Biochemist: Which surface does this nanobody cover? Its target is a CBS domain-containing protein from Halobacteriales.

Target: MMDSPVTDLMTSPVRTTSPETPVTEAARVLTDHGIGSLVVGEERIEGIVTESDVVAGVAEGVALAETPVSALMSDPVVTIDPTASVRVAGERMGRNNVKKLPVARNGEAIGIVTTTDLARLVPKNAIRMTRQPEPDIEKGEFE

Starting nanobody: QVQLVESGGGLVQPGRSLRLSCAASGYTSIIGFMAWYRQAPGKQRELVASITRSGYIYYADSVKGRFTISRDNGKNTVYLQMNSLKPEDTAVYYCNVKRLRYWGQGTQVTVSS

Modelled complex:
Amino acid sequence: MMDSPVTDLMTSPVRTTSPETPVTEAARVLTDHGIGSLVVGEERIEGIVTESDVVAGVAEGVALAETPVSALMSDPVVTIDPTASVRVAGERMGRNNVKKLPVARNGEAIGIVTTTDLARLVPKNAIRMTRQPEPDIEKGEFE
Amino acid sequence: QVQLVESGGGLVQPGRSLRLSCAASGYTSIIGFMAWYRQAPGKQRELVASITRSGYIYYADSVKGRFTISRDNGKNTVYLQMNSLKPEDTAVYYCNVKRLRYWGQGTQVTVSS
Repeated sequence: MMDSPVTDLMTSPVRTTSPETPVTEAARVLTDHGIGSLVVGEERIEGIVTESDVVAGVAEGVALAETPVSALMSDPVVTIDPTASVRVAGERMGRNNVKKLPVARNGEAIGIVTTTDLARLVPKNAIRMTRQPEPDIEKGEFE
Repeated sequence: QVQLVESGGGLVQPGRSLRLSCAASGYTSIIGFMAWYRQAPGKQRELVASITRSGYIYYADSVKGRFTISRDNGKNTVYLQMNSLKPEDTAVYYCNVKRLRYWGQGTQVTVSS
């Protein structure tokens, strides 16, 4: 239901990595666990790195084994409170042009909710899908 | 359209210093994420150093203690101070902003006796 808390939908526990982790190690974790993203920051969310970010690094010819995830991750990361509804999550994804929202409690990631998760709960005649967005949303910085 | 112009490269002897600059234009606000990459012939482009708007700094192990990244938000400019240069530092150095999105044309650094 759109009024359900995001904790009913989220993937948990979330996998985290340190900002210094090589991109190739992050890619192995993504593959080994069948997941599409990692939260960067062990105790406090600093960013999120995705399969798309890895692909971008390949496309740019970057030496991924020598590149930390912090060079590819999205920041500032847009998060959502555990008590927030699915509806609020969908609206926040749309407003911020992101496909994934870490669910944060006191700065710690406790799960991730995605546009795919939301699509499974939306009635077939009421679609609230977010656009394919640029994940890097930084106020006060050029785009 | 964002434009990045690198400068400060050149030919220097081992042990000497160079200071690279990257001036960014074509936007309305302070630069966020800025980085220096380098690419030697036959190798992939590698991250040398990065700095965020908040001042978080990363250095590649190969340059720690020798290179210093800094920024001047008033000029939208990022710098790389390269001390104790080695022949292994020879490469084209590229300025990068917005994590892999925008690149300069590169400036050549050659360290040779």

Structural biologist: A patch of helices and loops mixing hydrophobic and acidic side chains. Numbering each chain sequentially, nanobody Tyr37 and Gln44 lie against target Val62, Leu47 against target Pro68, and Trp103 hydrogen-bonds to target Glu60. All structures and effects here come from computing and comparing modelled interfaces, not from measurement.

Biochemist: With that design as the incumbent, what does Ser29Phe in CDR1 do?

Structural biologist: It is computed to be unfavorable. The serine has no stable target contact, and the mutant cannot be placed reliably, so the cause is unclear.

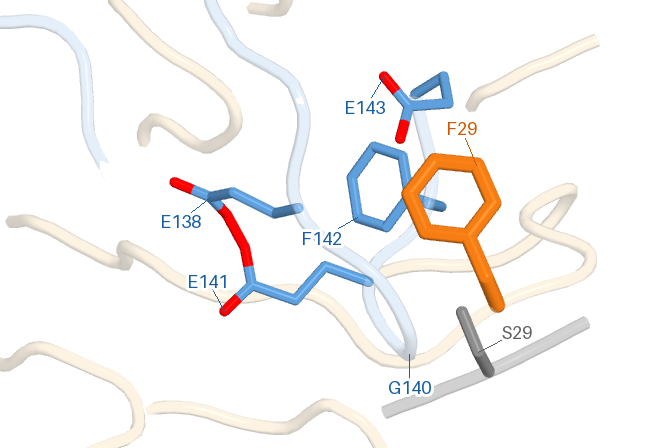
Ser29Phe overlaid on the earlier pose, with the old side chain gray, the new one orange, and target Glu138, Glu141 and Phe142 blue. Only one of the repeated predictions is pictured each time, with dashes for its possible hydrogen bonds; the discussion ignores those that don't recur across predictions.

Biochemist: And Arg101Ser, in CDR3?

Structural biologist: That swap is computed to be strongly unfavorable. The arginine has no consistent partner on the target, yet with serine the binding mode becomes uncertain. Contacts don't explain it.

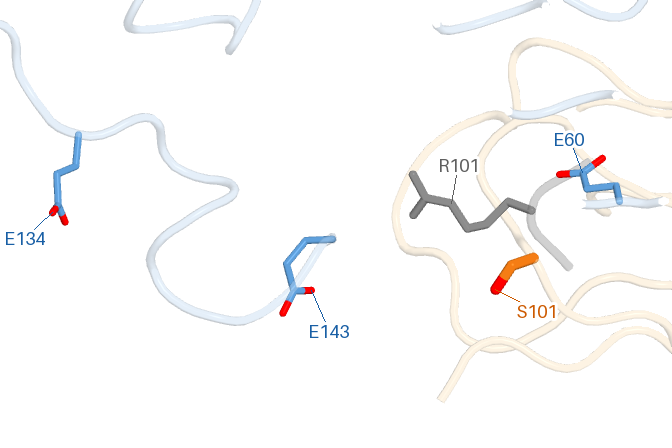
Arg101Ser, with target Glu60, Glu134 and Glu143.

Biochemist: What about Arg101Tyr?

Structural biologist: The computed effect is neutral, so the incumbent stays. In a shifted pose, the tyrosine grazes target Asp136, Ile137 and Glu138, and nanobody Lys98 meets that glutamate. Since tyrosine is tolerated and serine isn't, size may matter more than charge here.

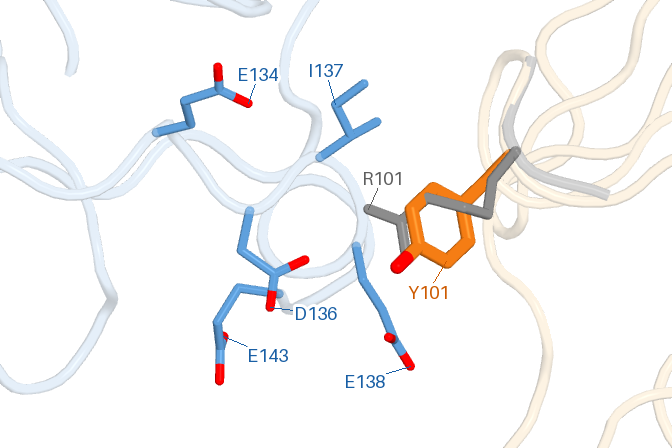
Arg101Tyr, with target Asp136, Ile137 and Glu138.

Biochemist: How does Gly32Leu in CDR1 fare?

Structural biologist: It is computed to be very unfavorable. The glycine makes no lasting contact, and the mutant has no dependable pose. Perhaps the loop needs glycine's small size or backbone freedom.

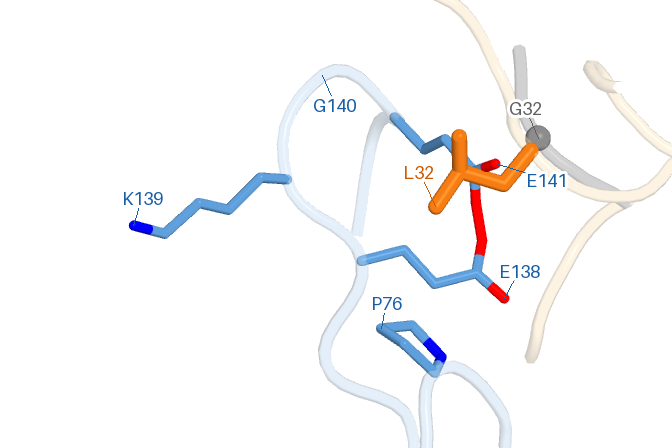
Gly32Leu overlaid on the earlier pose, with target Pro76, Glu138 and Glu141.

Biochemist: And Tyr102Asn in CDR3?

Structural biologist: Strongly unfavorable, by computation. The tyrosine has no steady hold on the target, but the complex becomes uncertain without it. The ring might support its own loop, though the contacts give no answer.

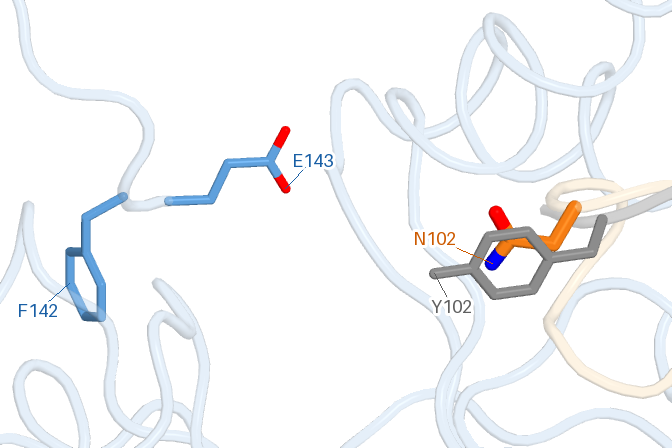
Tyr102Asn, with target Phe142 and Glu143.

Biochemist: What happens with Arg99Met, in the same loop?

Structural biologist: This mutant is computed to be highly unfavorable. The arginine forms a salt bridge with target Asp75, hydrogen-bonds to the backbone of Ser70 and Met73, and rests along Ala71, Leu72 and Met73. Methionine yields no trustworthy pose, probably because it offers length without the charge or hydrogen-bond donors.

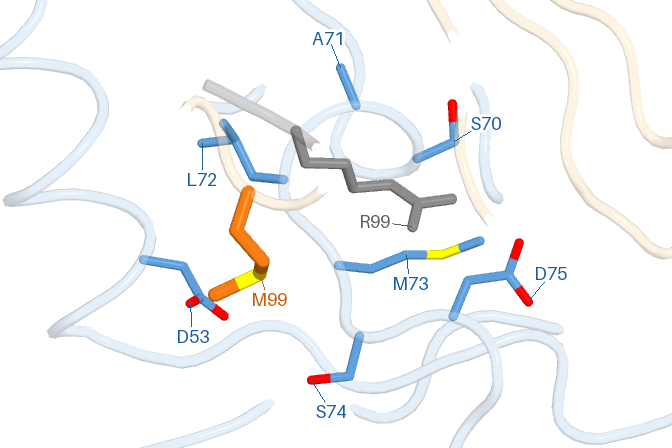
Arg99Met, with target Ser70, Met73 and Asp75.

Biochemist: And Tyr58Val in CDR2?

Structural biologist: It is computed to be sharply unfavorable. The tyrosine lies against target Pro68, whereas the valine mutant cannot be positioned with confidence. Aromatic rings pair well with proline, and valine may be too short.

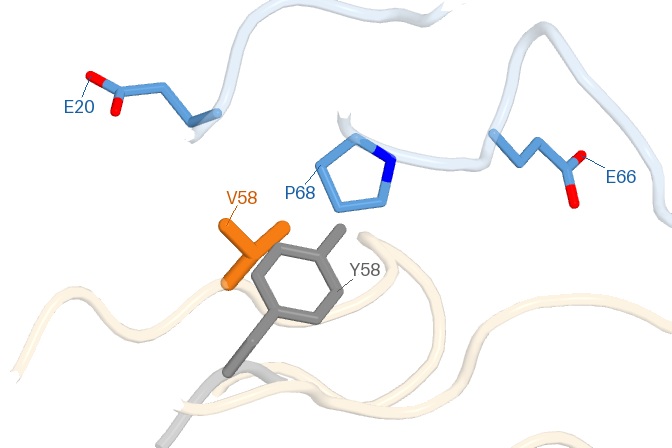
Tyr58Val, with target Glu20, Glu66 and Pro68.

Biochemist: What does Gly32Val do?

Structural biologist: It too is computed to be strongly unfavorable. Like leucine, valine leaves the pose unresolved, although the glycine has no regular contact to lose. That suggests little tolerance for bulk.

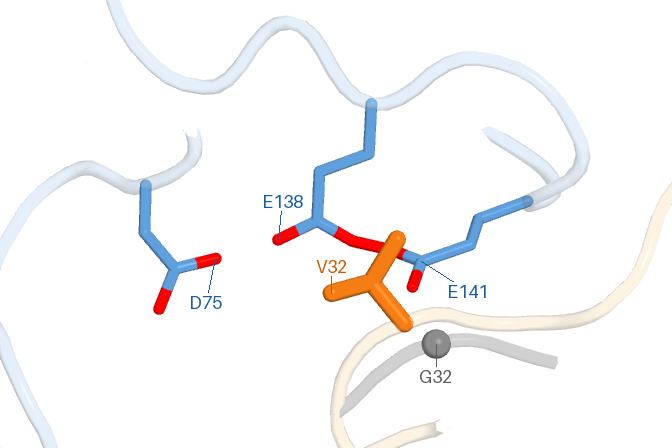
Gly32Val overlaid on the earlier pose, with target Asp75, Glu138 and Glu141.

Biochemist: How about Tyr56Arg in CDR2?

Structural biologist: That is computed to be strongly favorable, and the mutant becomes the incumbent. The tyrosine hydrogen-bonds to target Glu20. With the pose shifted, arginine rests against target Pro19 and forms a salt bridge with Glu46. A long, positive side chain seems to suit this acidic spot.

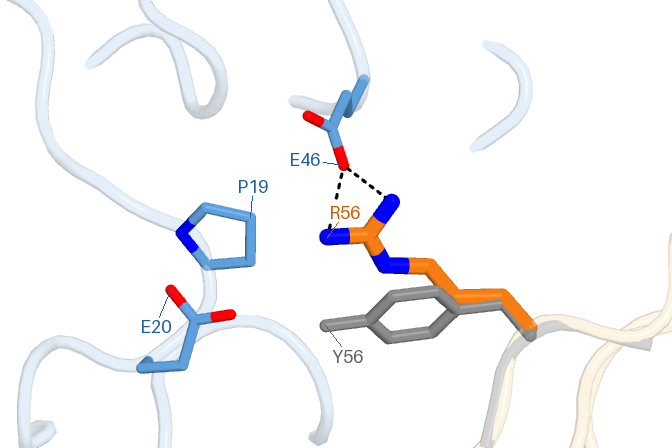
Tyr56Arg, with target Pro19, Glu20 and Glu46.

Biochemist: On that background, what about Arg53Tyr in CDR2?

Structural biologist: The computed effect is very unfavorable. The arginine has no stable contact, while the tyrosine meets target Pro76 and bonds through its own backbone to Asp75. The pose shifts, adding some contacts, but nanobody Arg99 loses its hold on target Ala71 and its bonds to Ser70 and Met73. Removing positive charge near an acidic surface may contribute.

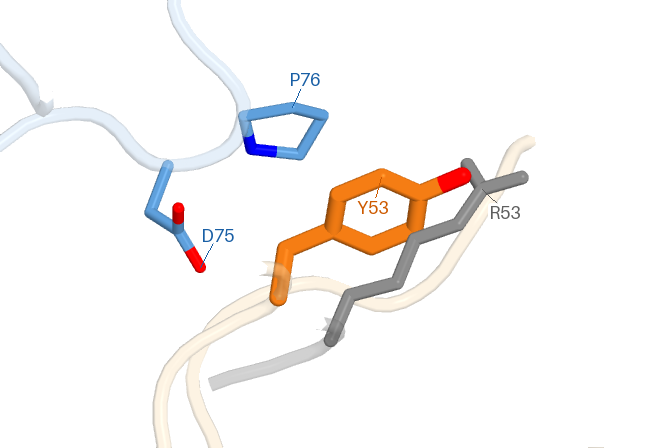
Arg53Tyr, with the old binder overlaid on the new pose and target Asp75 and Pro76.

Biochemist: And Leu100Tyr in CDR3?

Structural biologist: It is computed to be highly unfavorable. Leucine sits against target Ala56 and Leu72. Tyrosine keeps both and also reaches Gly57, Glu60 and Val62, but the nanobody moves and its Arg99 changes partners. This hydrophobic spot presumably fits leucine better than a larger, partly polar ring.

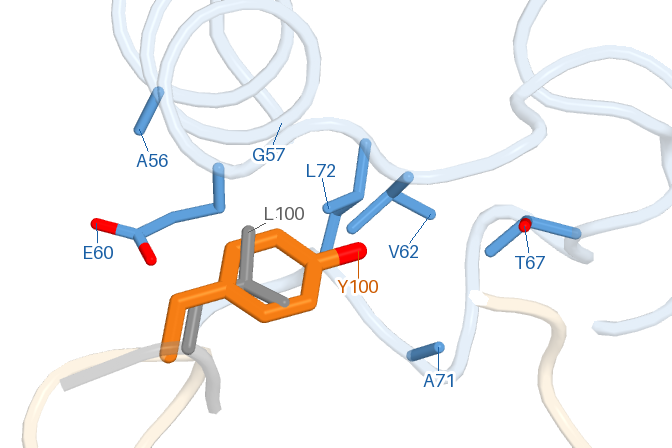
Leu100Tyr, with target Ala56, Glu60, Val62 and Leu72.

Biochemist: What comes of Tyr58Thr?

Structural biologist: A strongly unfavorable computed result. Threonine only brushes target Pro68 and Ser70, and a new bond from nanobody Arg99 to the target's Ala71 backbone doesn't compensate. As with valine, losing the ring against the proline is the likely cost.

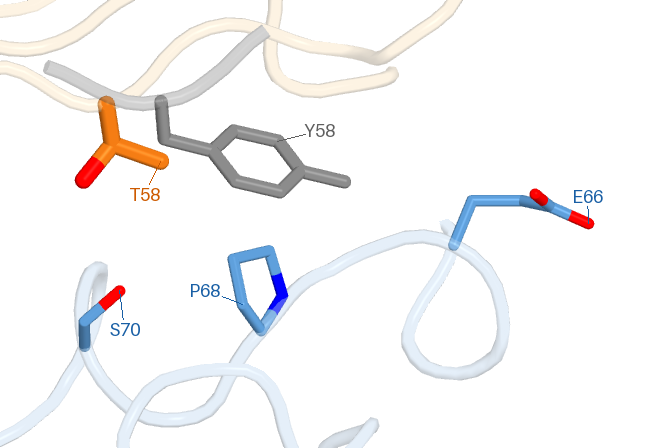
Tyr58Thr, with target Glu66, Pro68 and Ser70.

Biochemist: And Phe33Leu in CDR1?

Structural biologist: This swap is computed to be very unfavorable. Phenylalanine leans on target Ala71, and with leucine no reliable arrangement emerges. Hydrophobicity alone seems insufficient.

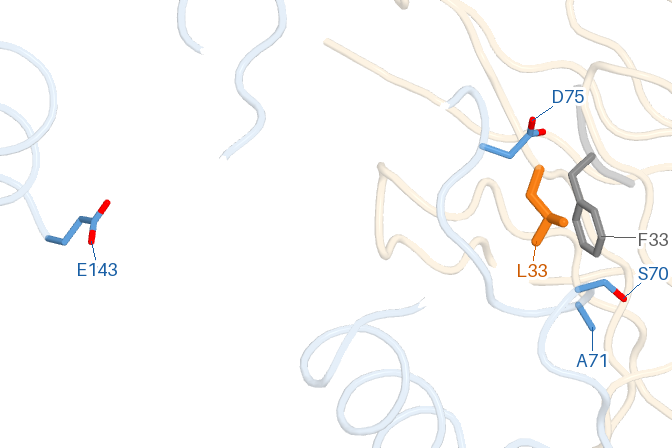
Phe33Leu, with target Ser70, Ala71 and Asp75.

Biochemist: What about Phe33Val?

Structural biologist: It is computed to be unfavorable. The nanobody adopts a different pose, with valine against target Met73 instead of Ala71 and its backbone bonded to Asp75. Leaving Ala71 may be part of the cost.

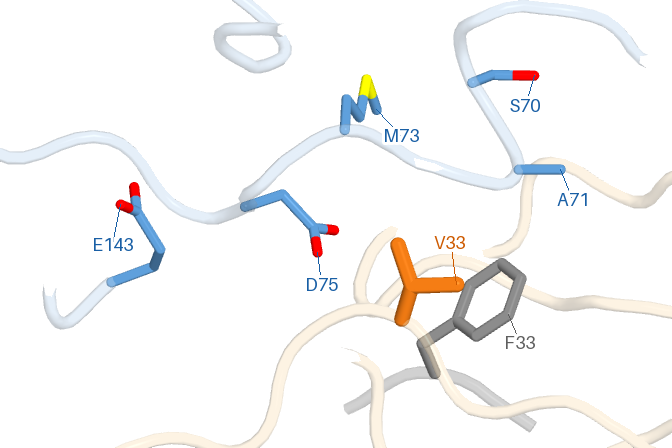
Phe33Val, with target Ala71, Met73 and Asp75.

Biochemist: How does Thr52Leu in CDR2 fare?

Structural biologist: Computation makes it strongly unfavorable. Threonine has no regular partner, and leucine reaches target Met73, but the pose shifts. Despite gains elsewhere, nanobody Gln44 leaves target Val62, and the bonds from nanobody Arg45 and Arg99 to target Gly61 and Ser70, respectively, disappear. The added bulk may pry the framework away.

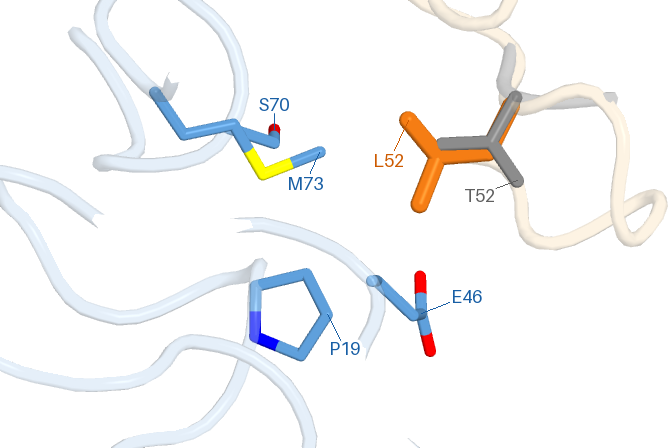
Thr52Leu, with the old binder overlaid on the new pose and target Ser70 and Met73.

Biochemist: And Phe33Asn?

Structural biologist: It is computed to be favorable and joins Tyr56Arg in the incumbent. Asparagine stays against target Ala71 and hydrogen-bonds to that residue's backbone, which phenylalanine's ring cannot do. The pose shifts, and the backbones of nanobody Asn33 and Arg53 bond to target Asp75. Nanobody Arg56 gains a salt bridge with target Glu20, and nanobody Arg99 one with target Asp53.

Valine also bonds to Asp75, so the amide's bond to Ala71 is the likelier advantage. Arg99 again loses its contact with target Ala71 and its bonds to Ser70 and Met73, so those losses alone probably don't explain the earlier setbacks.

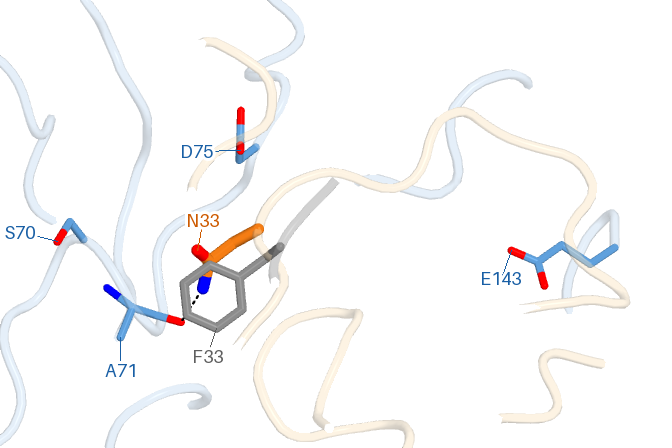
Phe33Asn, with target Ser70, Ala71 and Asp75.

Biochemist: What does Gly32Ser do beside it?

Structural biologist: That mutant is computed to be unfavorable. Both glycine and serine merely skim target Asp75 and Pro76. Nanobody Asn33 loses its packing with target Ala71 and its bond to Asp75, although it gains a bond to the Met73 backbone and nanobody Thr52 gains one to Asp75. Even a small side chain seems to disturb its neighbor.

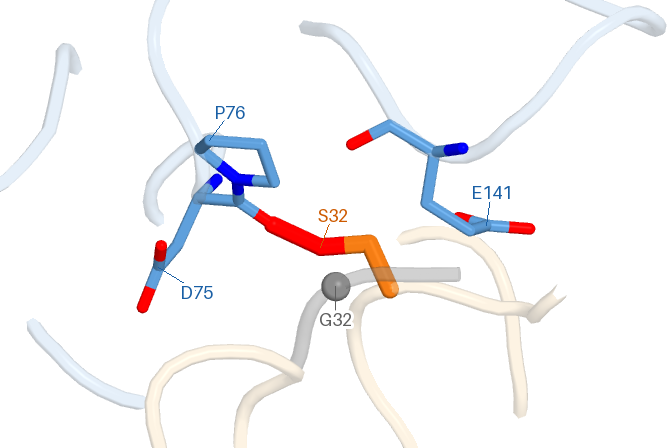
Gly32Ser, with target Asp75, Pro76 and Glu141.

Biochemist: And Ile30Val in CDR1?

Structural biologist: It is computed to be neutral and isn't kept. Isoleucine's faint touch on target Pro76 vanishes with valine, apparently at little cost.

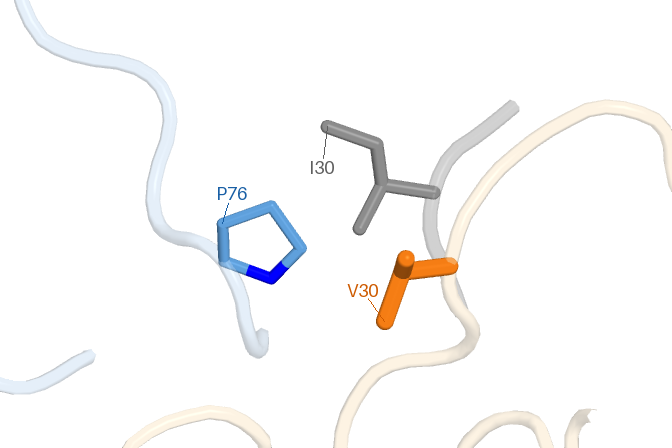
Ile30Val, with target Pro76.

Biochemist: Which design is best overall?

Structural biologist: Tyr56Arg + Phe33Asn, computed to be far more favorable than the start, with a confidently predicted interface.

Its sequence: QVQLVESGGGLVQPGRSLRLSCAASGYTSIIGNMAWYRQAPGKQRELVASITRSGRIYYADSVKGRFTISRDNGKNTVYLQMNSLKPEDTAVYYCNVKRLRYWGQGTQVTVSS

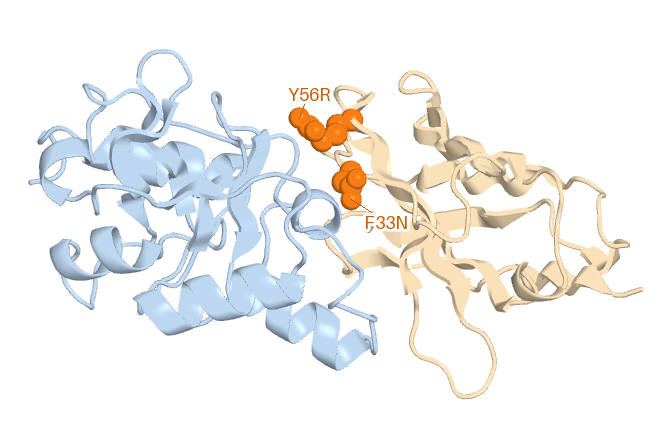
The whole final complex, with the target pale blue, the nanobody pale orange and the Tyr56Arg + Phe33Asn side chains as orange spheres.

Biochemist: So what does this target want from a binder?

Structural biologist: The predictions favor arginines facing its acids: nanobody Arg56 at target Glu20 and Glu46, and nanobody Arg99 at target Asp53 and the backbone of Ile48 and Leu72. They favor an amide at nanobody position 33 for target Ala71, an aromatic ring at 58 for target Pro68, and leucine at 100 for target Ala56, Val62 and Leu72. Framework Tyr37, Gln44, Arg45 and Trp103 hold the target from Glu60 to Ala63, and framework Leu47 meets Pro68, though no swap tests these.

On the nanobody, they disfavor replacing Gly32, shrinking positions 58, 101 or 102, and putting leucine at 52, methionine at 99 or tyrosine at 53 or 100. Extra contact alone doesn't ensure better predicted binding.